# Mutating a minibinder against a DUF1440 domain-containing protein

The target is a DUF1440 domain-containing protein from Actinomycetes. Its site is a mostly helical surface, met by the two helices of a 64-residue minibinder.

Target sequence: MLKRAVWQGLVAGLAGAAVMTAAEKLEQRVTGRPDSHVPARVLARLTGMPEAPKRQPRWRNLAMHYGQGALVGVLRATMAQAGLRGPLASGMFTVVRLTSDQILENATGVGAPPQTWPRSELAVDVLHKSIYGFATGAVADALAARDGAGPGQRHAALRPGRRSDVGPLPRAAAHAVPVRRR

Starting binder: GAYGQAASVLATALKKILEILIKDDDDADTDDEEKVERYKEELQEIFYTLFVKFSKYQFHVYFT

This is the structural model for those sequences.
């Protein structure tokens, strides 16, 4: 799982970051909002580099943007390898990404607490991270599907009773009744 | 507070995920499908726990 999660996650995360970048550019064309320098500032504080607001190279912002996207994508690929796939899993991943970004920004002192943000900035942040999360998830799921479904997914796909709730009881539930009863 | 608890939950979860992935890689030549299935189930549990705790944190951010 580790080697596949790393490879598939890096590919998925880069693709998701590219899709999110496209969505950011489209959003900016409608709203006129300027580019954020938060990623570059977070990177500078994490690595101990001096913050130079007047000389913030664009490559730092791009490096953090795509580097974080690729690295966090490894987590989504791990979910897919473990059998957590589909839009619900991508939604779970999005919540994890949102929270981890907030933790990192507050721990470095770059970002204000999210409770203090203007509601429009919260909504845009959720939108961009959702686009990232679902795009990364779609790519990770597609790559994981090449390796085959996990045992739980194969079992669910072959047992139509799950969808109708008419399948046999799980063995864990049978332990509440004497073994000789059916 | 709540912020520090969320950071601790994340760090613990990432450590456990990495440990499981390393164990699975060390057993890569095993034909024991039950062991591989257990690693996958452990990972699912960690992700569900992380999602639940982080959803509670996000709820407080947006609705309080």
């Amino acid at each position: 799982m580790l080697k596949r999660a790393v490879w598939q996650g890096l590919v998925a995360g880069l693709a998701g970051a590219a899709v999110m970048t496209a969505a950011e550019k489209l959003e900016q064309r409608v709203t006129g909002r300027p580019d954020s320098h938060v990623p570059a500032r977070v990177l500078a504080r994490l690595t101990g580099m001096p913050e130079a607001p007047k000389r913030q190279p664009r490559w730092r912002n791009l490096a953090m943007h795509y580097g974080q996207g690729a690295l966090v994508g490894v987590l989504r690929a791990t979910m897919a390898q473990a059998g957590l796939r589909g839009p619900l899993a991508s939604g779970m991943f999005t919540v994890v990404r949102l929270t981890s970004d907030q933790i990192l920004e507050n721990a470095t002192g770059v970002g204000a607490p999210p409770q203090t943000w203007p509601r429009s900035e919260l909504a845009v942040d959720v939108l961009h991270k959702s686009i990232y999360g679902f795009a990364t998830g779609a790519v990770a799921d597609a790559l994981a599907a090449r390796d085959g479904a996990g045992p739980g997914q194969r079992h669910a796909a072959l047992r139509p009773g799950r969808r109708s709730d008419v399948g046999p009881l799980p063995r864990a539930a049978a332990h509440a009744v004497p073994v000789r009863r059916r | 507070g709540a912020y520090g608890q969320a950071a601790s939950v994340l760090a613990t979860a990432l450590k456990k995920i990495l440990e499981i992935l390393i164990k699975d890689d060390d057993d890569a030549d095993t034909d024991d499908e039950e062991k591989v299935e257990r690693y996958k189930e452990e990972l699912q549990e960690i992700f569900y726990t992380l999602f639940v705790k982080f959803s509670k944190y996000q709820f407080h951010v947006y609705f309080t």

All structures and outcomes here are computed rather than measured, and real binding may differ. Each mutation is in the binder, and each mutant is built on and compared with the running best.

## 1. p.Gln58Leu

Variant p.Gln58Leu has higher predicted target affinity than the starting design. On binder helix 2, Gln58 hydrogen-bonds to target Thr99 and Gln102, whereas leucine lies against target Val95 and Leu98. Binder Tyr57 and Tyr62 now hydrogen-bond to target Gln102. The gain plausibly comes from covering a nonpolar patch, and the mutation is carried forward.

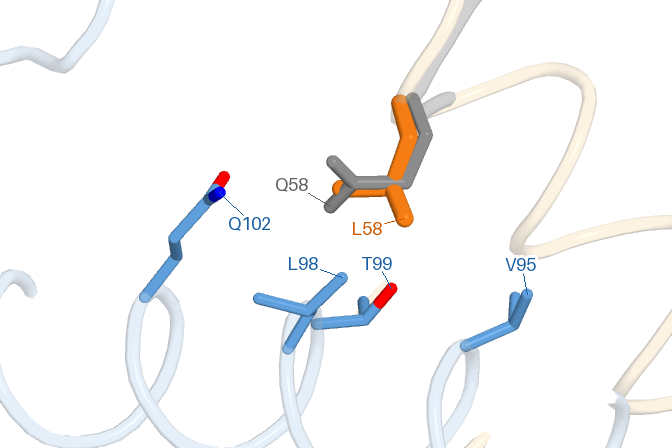
p.Gln58Leu beside target Val95, Leu98, Thr99 and Gln102, with the old side chain gray, the new one orange and target residues blue. Here and below, any dashes link polar atoms that lie close in one sampled model; the text counts only contacts that most of the models share.

## 2. p.Phe54Tyr

Our model suggests that p.Phe54Tyr severely hinders recognition of the target. Phe54, on helix 2, rests against target Val96 and Thr99. The mutant cannot be placed reliably, so its contacts are unknown. The added hydroxyl may lack room or a polar partner.

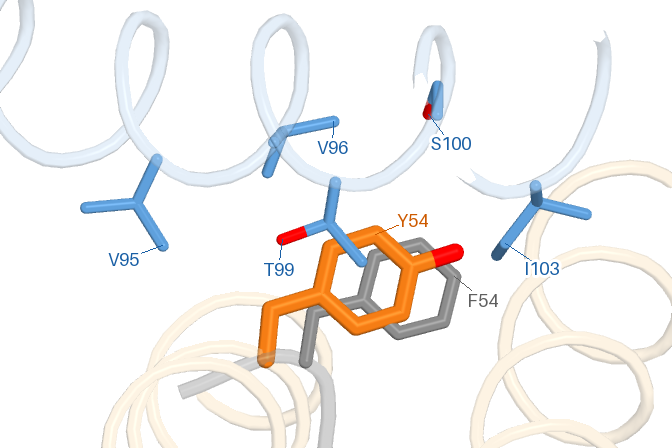
p.Phe54Tyr with target Val95, Val96, Thr99, Ser100 and Ile103.

## 3. p.Tyr48Thr + p.Phe54Trp + p.Tyr62Gln

After p.Tyr48Thr + p.Phe54Trp + p.Tyr62Gln, predicted binding is greatly reduced. Beforehand, binder Tyr48 covers target Leu84 and Met92, while binder Tyr62 meets target Pro114, Leu122 and Val126. The mutant removes both rings and enlarges the one at position 54. No trustworthy complex emerges, and the loss cannot be assigned to one mutation.

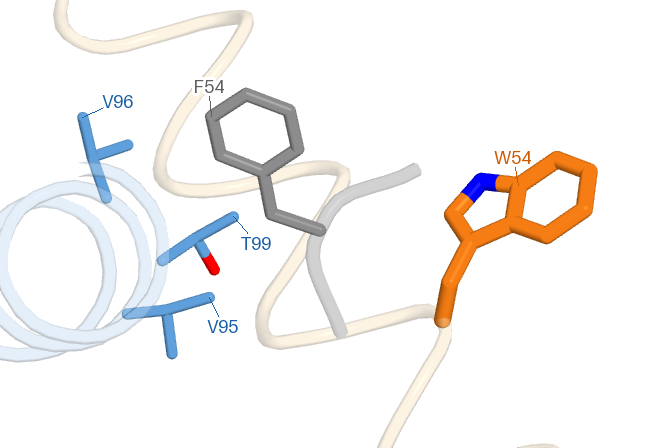
p.Phe54Trp, overlaid on the earlier design's pose, with target Val95, Val96 and Thr99.

## 4. p.Leu21Phe

For p.Leu21Phe, the computed consequence for complex formation is negligible. Leu21, on helix 1, touches target Met1, Leu2 and Thr78, and phenylalanine keeps the latter two. Nearby, binder Asp24 gains a hydrogen bond to the target Leu2 backbone, and binder Asp25 a salt bridge to target Lys3. These may only offset the reduced contact with target Met1. Leu21 stays.

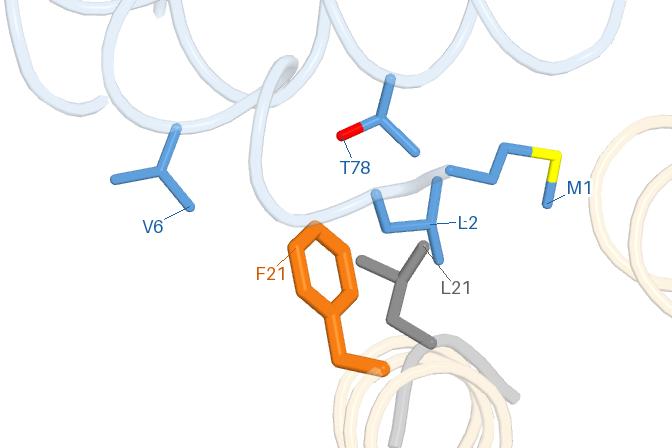
p.Leu21Phe with target Met1, Leu2, Val6 and Thr78.

## 5. p.Tyr57Phe

In the p.Tyr57Phe variant, modelled recognition is greatly improved over the running best. Removing the hydroxyl ends a hydrogen bond to target Gln102, but the ring now lies against both that residue and target Thr99. Binder Tyr62 also loses its bond to target Gln102, while binder Val61 forms a backbone-to-backbone hydrogen bond with target Gln115.

A plain ring may settle here more easily, since burying a hydroxyl costs its interactions with water. This mutant becomes the running best.

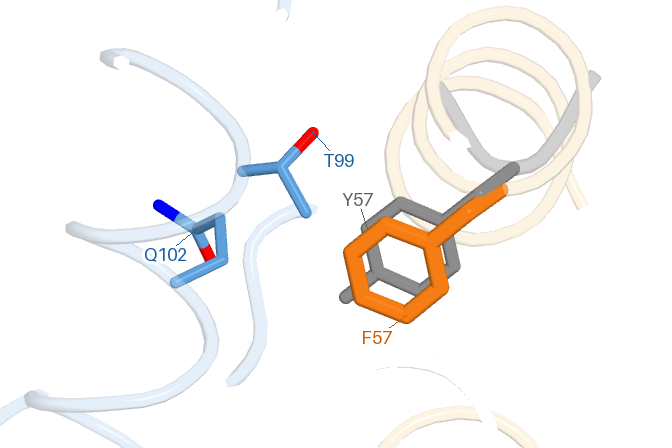
p.Tyr57Phe with target Thr99 and Gln102.

## 6. p.Leu43Val + p.Phe47Ile + p.Ser55Phe

With p.Leu43Val + p.Phe47Ile + p.Ser55Phe, engagement with the target is expected to fade. On helix 2, Val43 keeps target Ala82 but no longer reaches Met1 or Thr78. Binder Ile47 keeps target Met79 and Leu84 but loses Leu75 and Thr78. Binder Phe55 makes fuller contact with target Val95, apparently too little to compensate. The smaller, beta-branched residues probably cover the patch poorly and may weaken the helix.

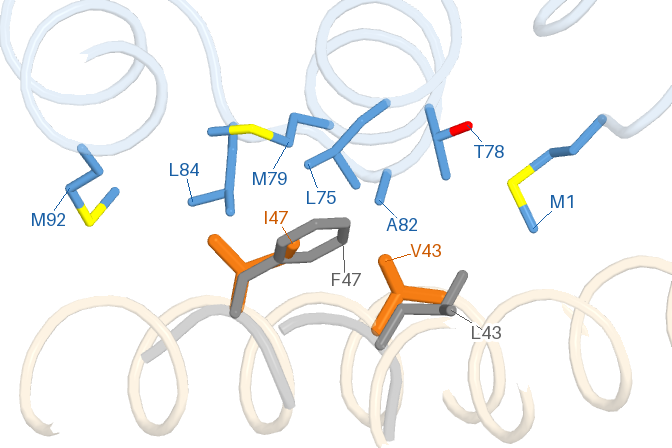
p.Phe47Ile and p.Leu43Val with target Met1, Leu75, Thr78, Met79, Ala82 and Leu84.

## 7. p.Ala6Leu + p.Tyr48Gln + p.Leu58His

Variant p.Ala6Leu + p.Tyr48Gln + p.Leu58His has far lower predicted affinity than the running best. Binder position 6 still touches target Ile103, but Gln48 loses target Leu84. His58 trades nonpolar contact with target Val95 and Leu98 for a hydrogen bond to target Thr99, and binder Phe57 loses its contacts. Polar groups on hydrophobic patches are a likely cause, though no mutation is isolated.

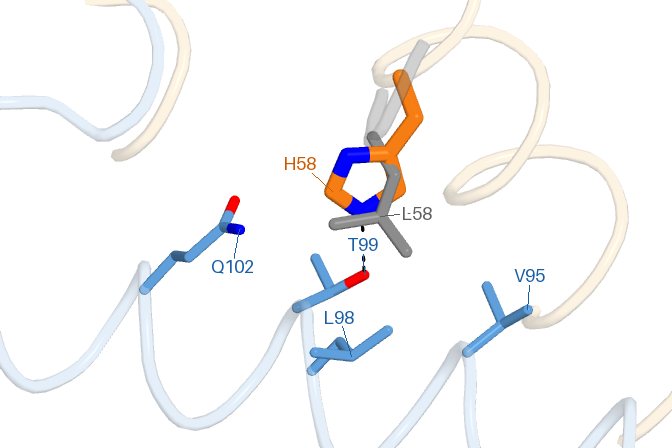
p.Leu58His with target Val95, Leu98, Thr99 and Gln102.

## 8. p.Ser8Glu + p.Gln44Arg + p.Val52Phe

Our model suggests that p.Ser8Glu + p.Gln44Arg + p.Val52Phe leaves recognition about the same. Binder positions 8 and 52 make no lasting target contact before or after. Arg44 retains glutamine's hydrogen bond to the target Ala82 backbone and also leans on that residue, while binder Leu58 loses target Thr99. The set is not kept.

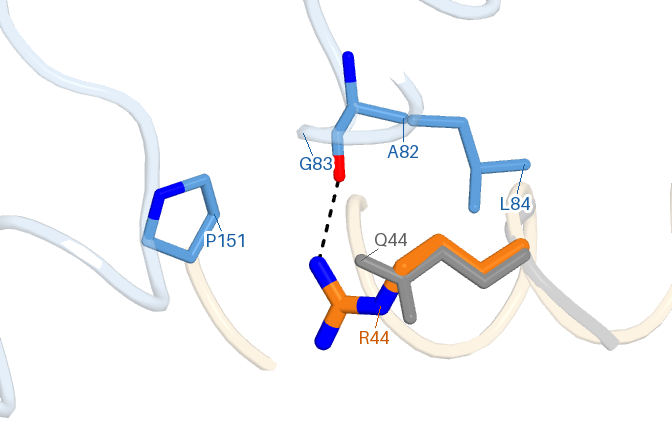
p.Gln44Arg with target Ala82, Gly83, Leu84 and Pro151.

## 9. p.Asp26Leu + p.Gln44Arg + p.Thr64Asn

After p.Asp26Leu + p.Gln44Arg + p.Thr64Asn, predicted binding is improved. Arg44 again lies along target Ala82 and Leu84, and binder Val61 regains target Pro114. Binder position 26 stays off the interface, and position 64 only grazes target Gln115.

Arg44 brings no evident gain in mutant 8, so it cannot take sole credit, and the contacts do not clearly explain the result. All three mutations enter the running best.

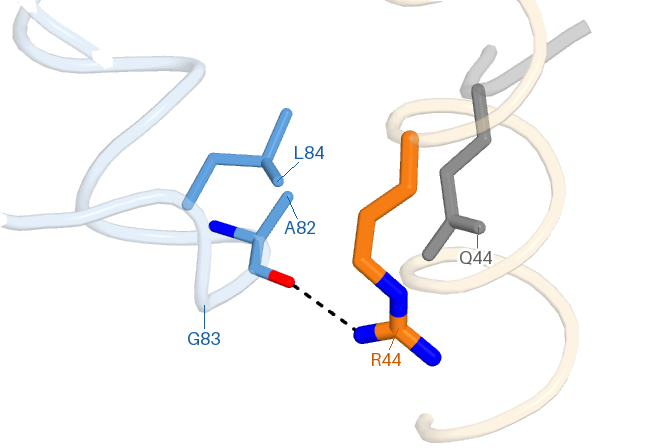
p.Gln44Arg with target Ala82, Gly83 and Leu84.

## 10. p.Ile17Glu + p.Glu33Arg + p.Phe54Leu

For p.Ile17Glu + p.Glu33Arg + p.Phe54Leu, the computed consequence for complex formation is a loss. Leu54 still meets target Val96 and Thr99, but binder Leu10 loses target Ile103. Binder position 17 still skims target Leu75 and Thr78, and position 33 stays out of contact. Leucine may fill less space than the ring, or Glu17 may bring charge too near a nonpolar surface.

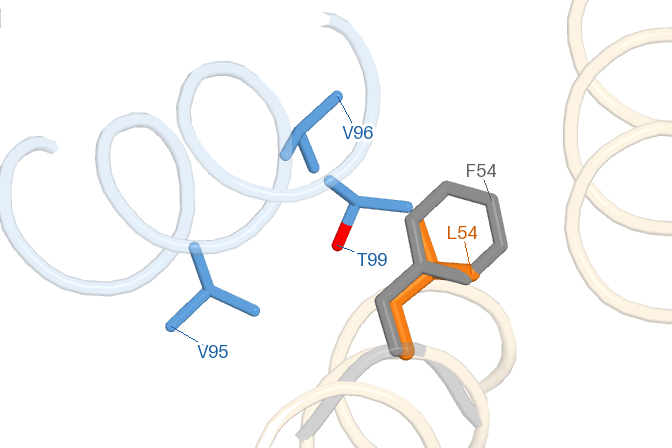
p.Phe54Leu with target Val95, Val96 and Thr99.

## 11. p.Ile17Ala + p.Leu21Pro + p.Arg44Ser

In the p.Ile17Ala + p.Leu21Pro + p.Arg44Ser variant, modelled recognition is far poorer than in the running best. Neither Ala17 nor Pro21 holds a target contact, and binder Asp24 and Leu43 release target Met1. Ser44 touches target Leu84 but loses the hydrogen bond to target Ala82. Proline probably distorts helix 1, although its share of the loss is unresolved.

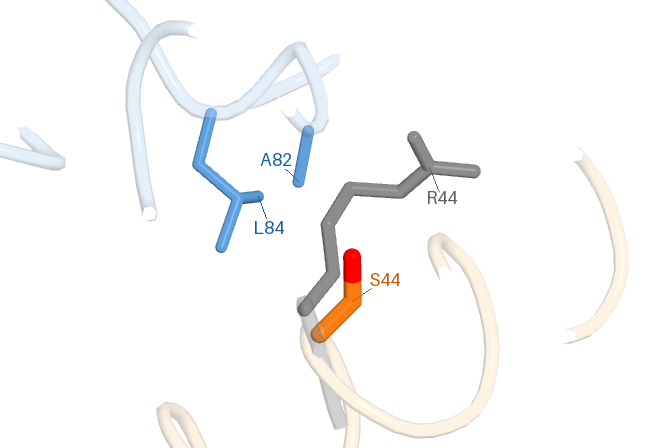
p.Arg44Ser with target Ala82 and Leu84.

## 12. p.Val61Tyr

The p.Val61Tyr variant's engagement with the target is expected to weaken. Near the end of helix 2, tyrosine preserves the backbone hydrogen bond with target Gln115 but rests on that residue instead of target Pro114. The large ring may fit this spot poorly, despite contacts gained by binder Leu10 and Leu58.

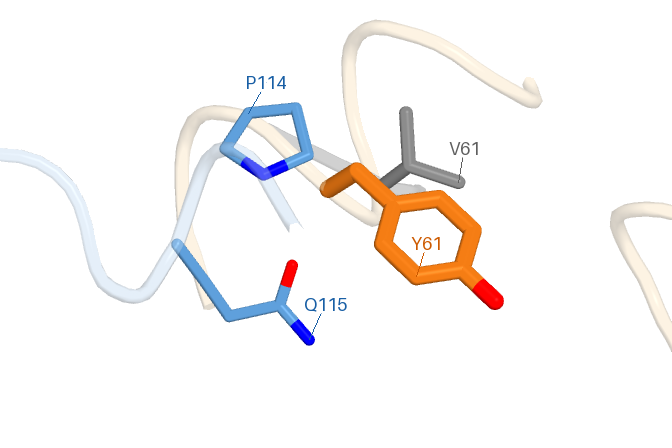
p.Val61Tyr with target Pro114 and Gln115.

## 13. p.Tyr3Phe + p.Leu58Gln + p.Val61Leu

Variant p.Tyr3Phe + p.Leu58Gln + p.Val61Leu has lower predicted affinity than the running best. Phe3, on helix 1, keeps target Gln102 and Asn106 and adds Pro114. Binder Gln58 leaves target Val95 and Leu98 for its original hydrogen bonds. Binder Leu61 and Tyr62 lose their backbone hydrogen bonds to target Gln115 and Arg119, respectively. The result fits a preference for leucine at 58, though bulk at 61 may contribute.

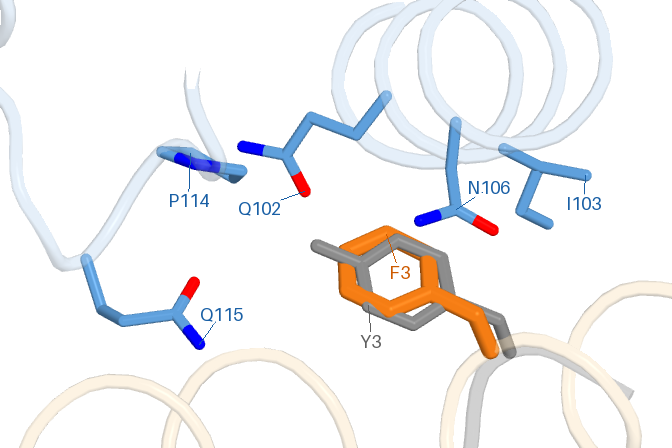
p.Tyr3Phe with target Gln102, Ile103, Asn106, Pro114 and Gln115.

## 14. p.Asp24Glu

Our model suggests that p.Asp24Glu has little effect on recognition. Either acid on helix 1 touches target Met1 and hydrogen-bonds to its backbone, so the extra methylene seems to add nothing. Asp24 stays.

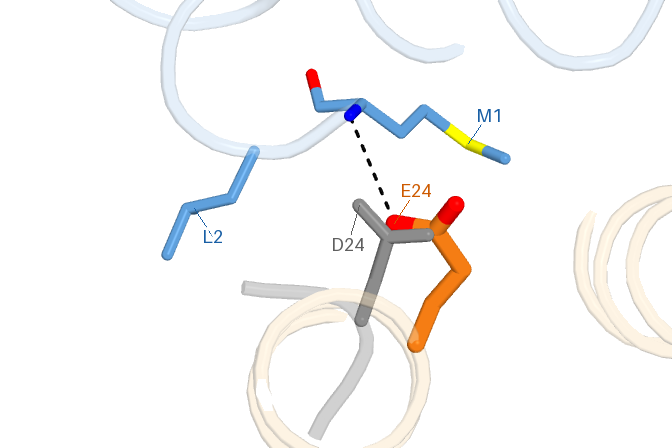
p.Asp24Glu with target Met1 and Leu2.

## 15. p.Val61Ala

After p.Val61Ala, predicted binding is essentially unchanged. Alanine loses target Pro114 but keeps the backbone hydrogen bond with target Gln115. The proline contact therefore looks dispensable, which points to bulk as tyrosine's problem in mutant 12. Val61 stays.

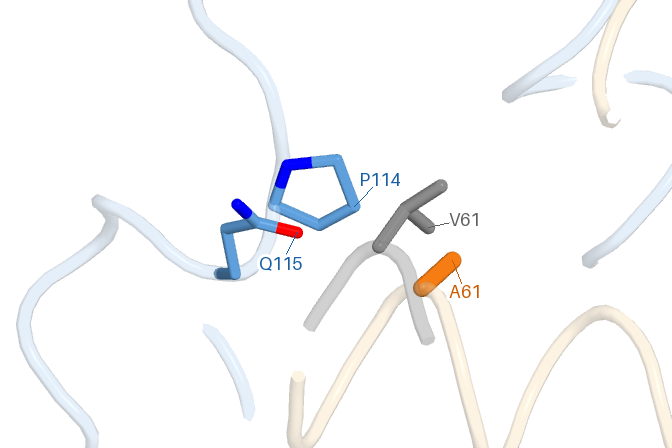
p.Val61Ala with target Pro114 and Gln115.

## 16. p.Asp31Thr

The mutation p.Asp31Thr makes no appreciable difference to computed complex formation. Asp31, in the loop between the binder's helices, has no stable target partner. Threonine only brushes target Val177 and Pro178, probably too lightly to matter, and is not kept.

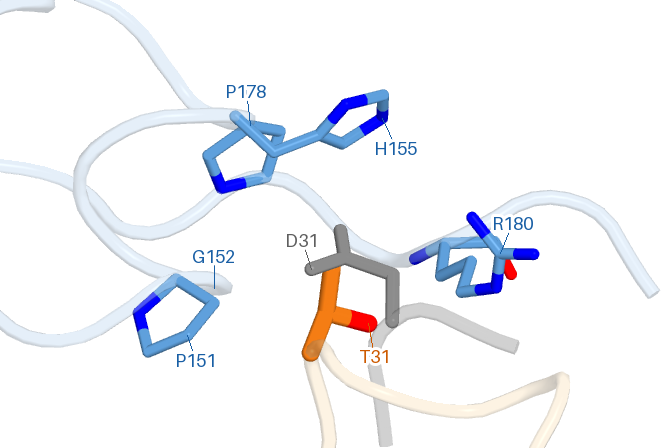
p.Asp31Thr with target Pro151, Gly152, His155, Pro178 and Arg180.

## 17. p.Leu18Phe + p.Glu33Asp + p.Leu43Phe

In the p.Leu18Phe + p.Glu33Asp + p.Leu43Phe variant, modelled recognition is far poorer than in the running best. Phe43 gains target Leu75 and Met79 but loses Met1. Binder Phe47 shifts from target Thr78 toward Met92 and Val96, and binder Phe57 loses target Gln102. Binder Phe18 and Asp33 lack steady target contacts. The ring at 43 may displace its neighbors, or Phe18 may disturb the binder's own fold.

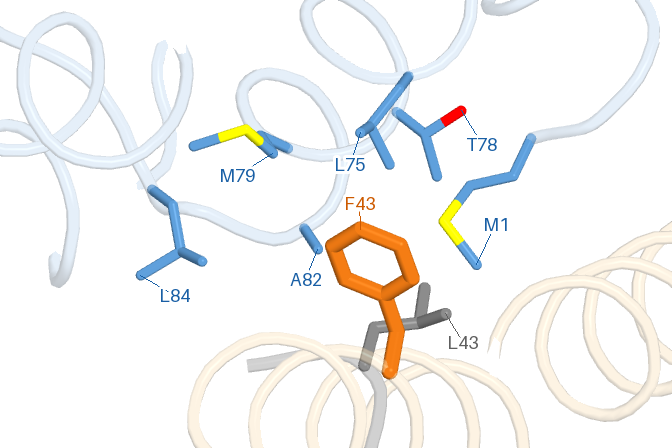
p.Leu43Phe with target Met1, Leu75, Thr78, Met79, Ala82 and Leu84.

## The overall best design

Mutant 9 is the overall best, carrying p.Asp26Leu + p.Gln44Arg + p.Tyr57Phe + p.Gln58Leu + p.Thr64Asn. Its predicted binding is far better than the starting design's, and its interface is modelled with confidence.

Final binder: GAYGQAASVLATALKKILEILIKDDLDADTDDEEKVERYKEELREIFYTLFVKFSKFLFHVYFN

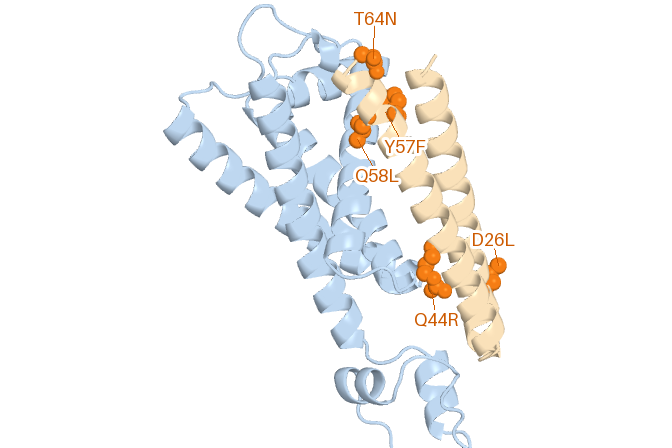
The final complex, with the target pale blue, the binder pale orange and side chains that differ from the start as orange spheres.

## What this target wants from a binder

The predictions favor a largely hydrophobic face on binder helix 2. Single mutations give the clearest support to Phe57 against target Thr99 and Gln102, Leu58 against target Val95 and Leu98, and Phe54 against target Val96 and Thr99. Combined mutations suggest, less firmly, keeping binder Leu43, Phe47 and Tyr48 over the patch around target Thr78, Met79, Leu84 and Met92, and binder Tyr62 against target Leu122 and Val126.

Toward the edges, the predictions allow more choice. Binder position 21 accepts leucine or phenylalanine, 24 either acid, and 61 valine or alanine. At 44, glutamine and arginine both reach the target Ala82 backbone.

The predictions disfavor tyrosine at binder positions 54, 57 and 61, and polar residues at 58 even when they form hydrogen bonds. On the weaker evidence of combined mutations, they also argue against proline within helix 1 and against resizing the side chains at 43, 47 and 54.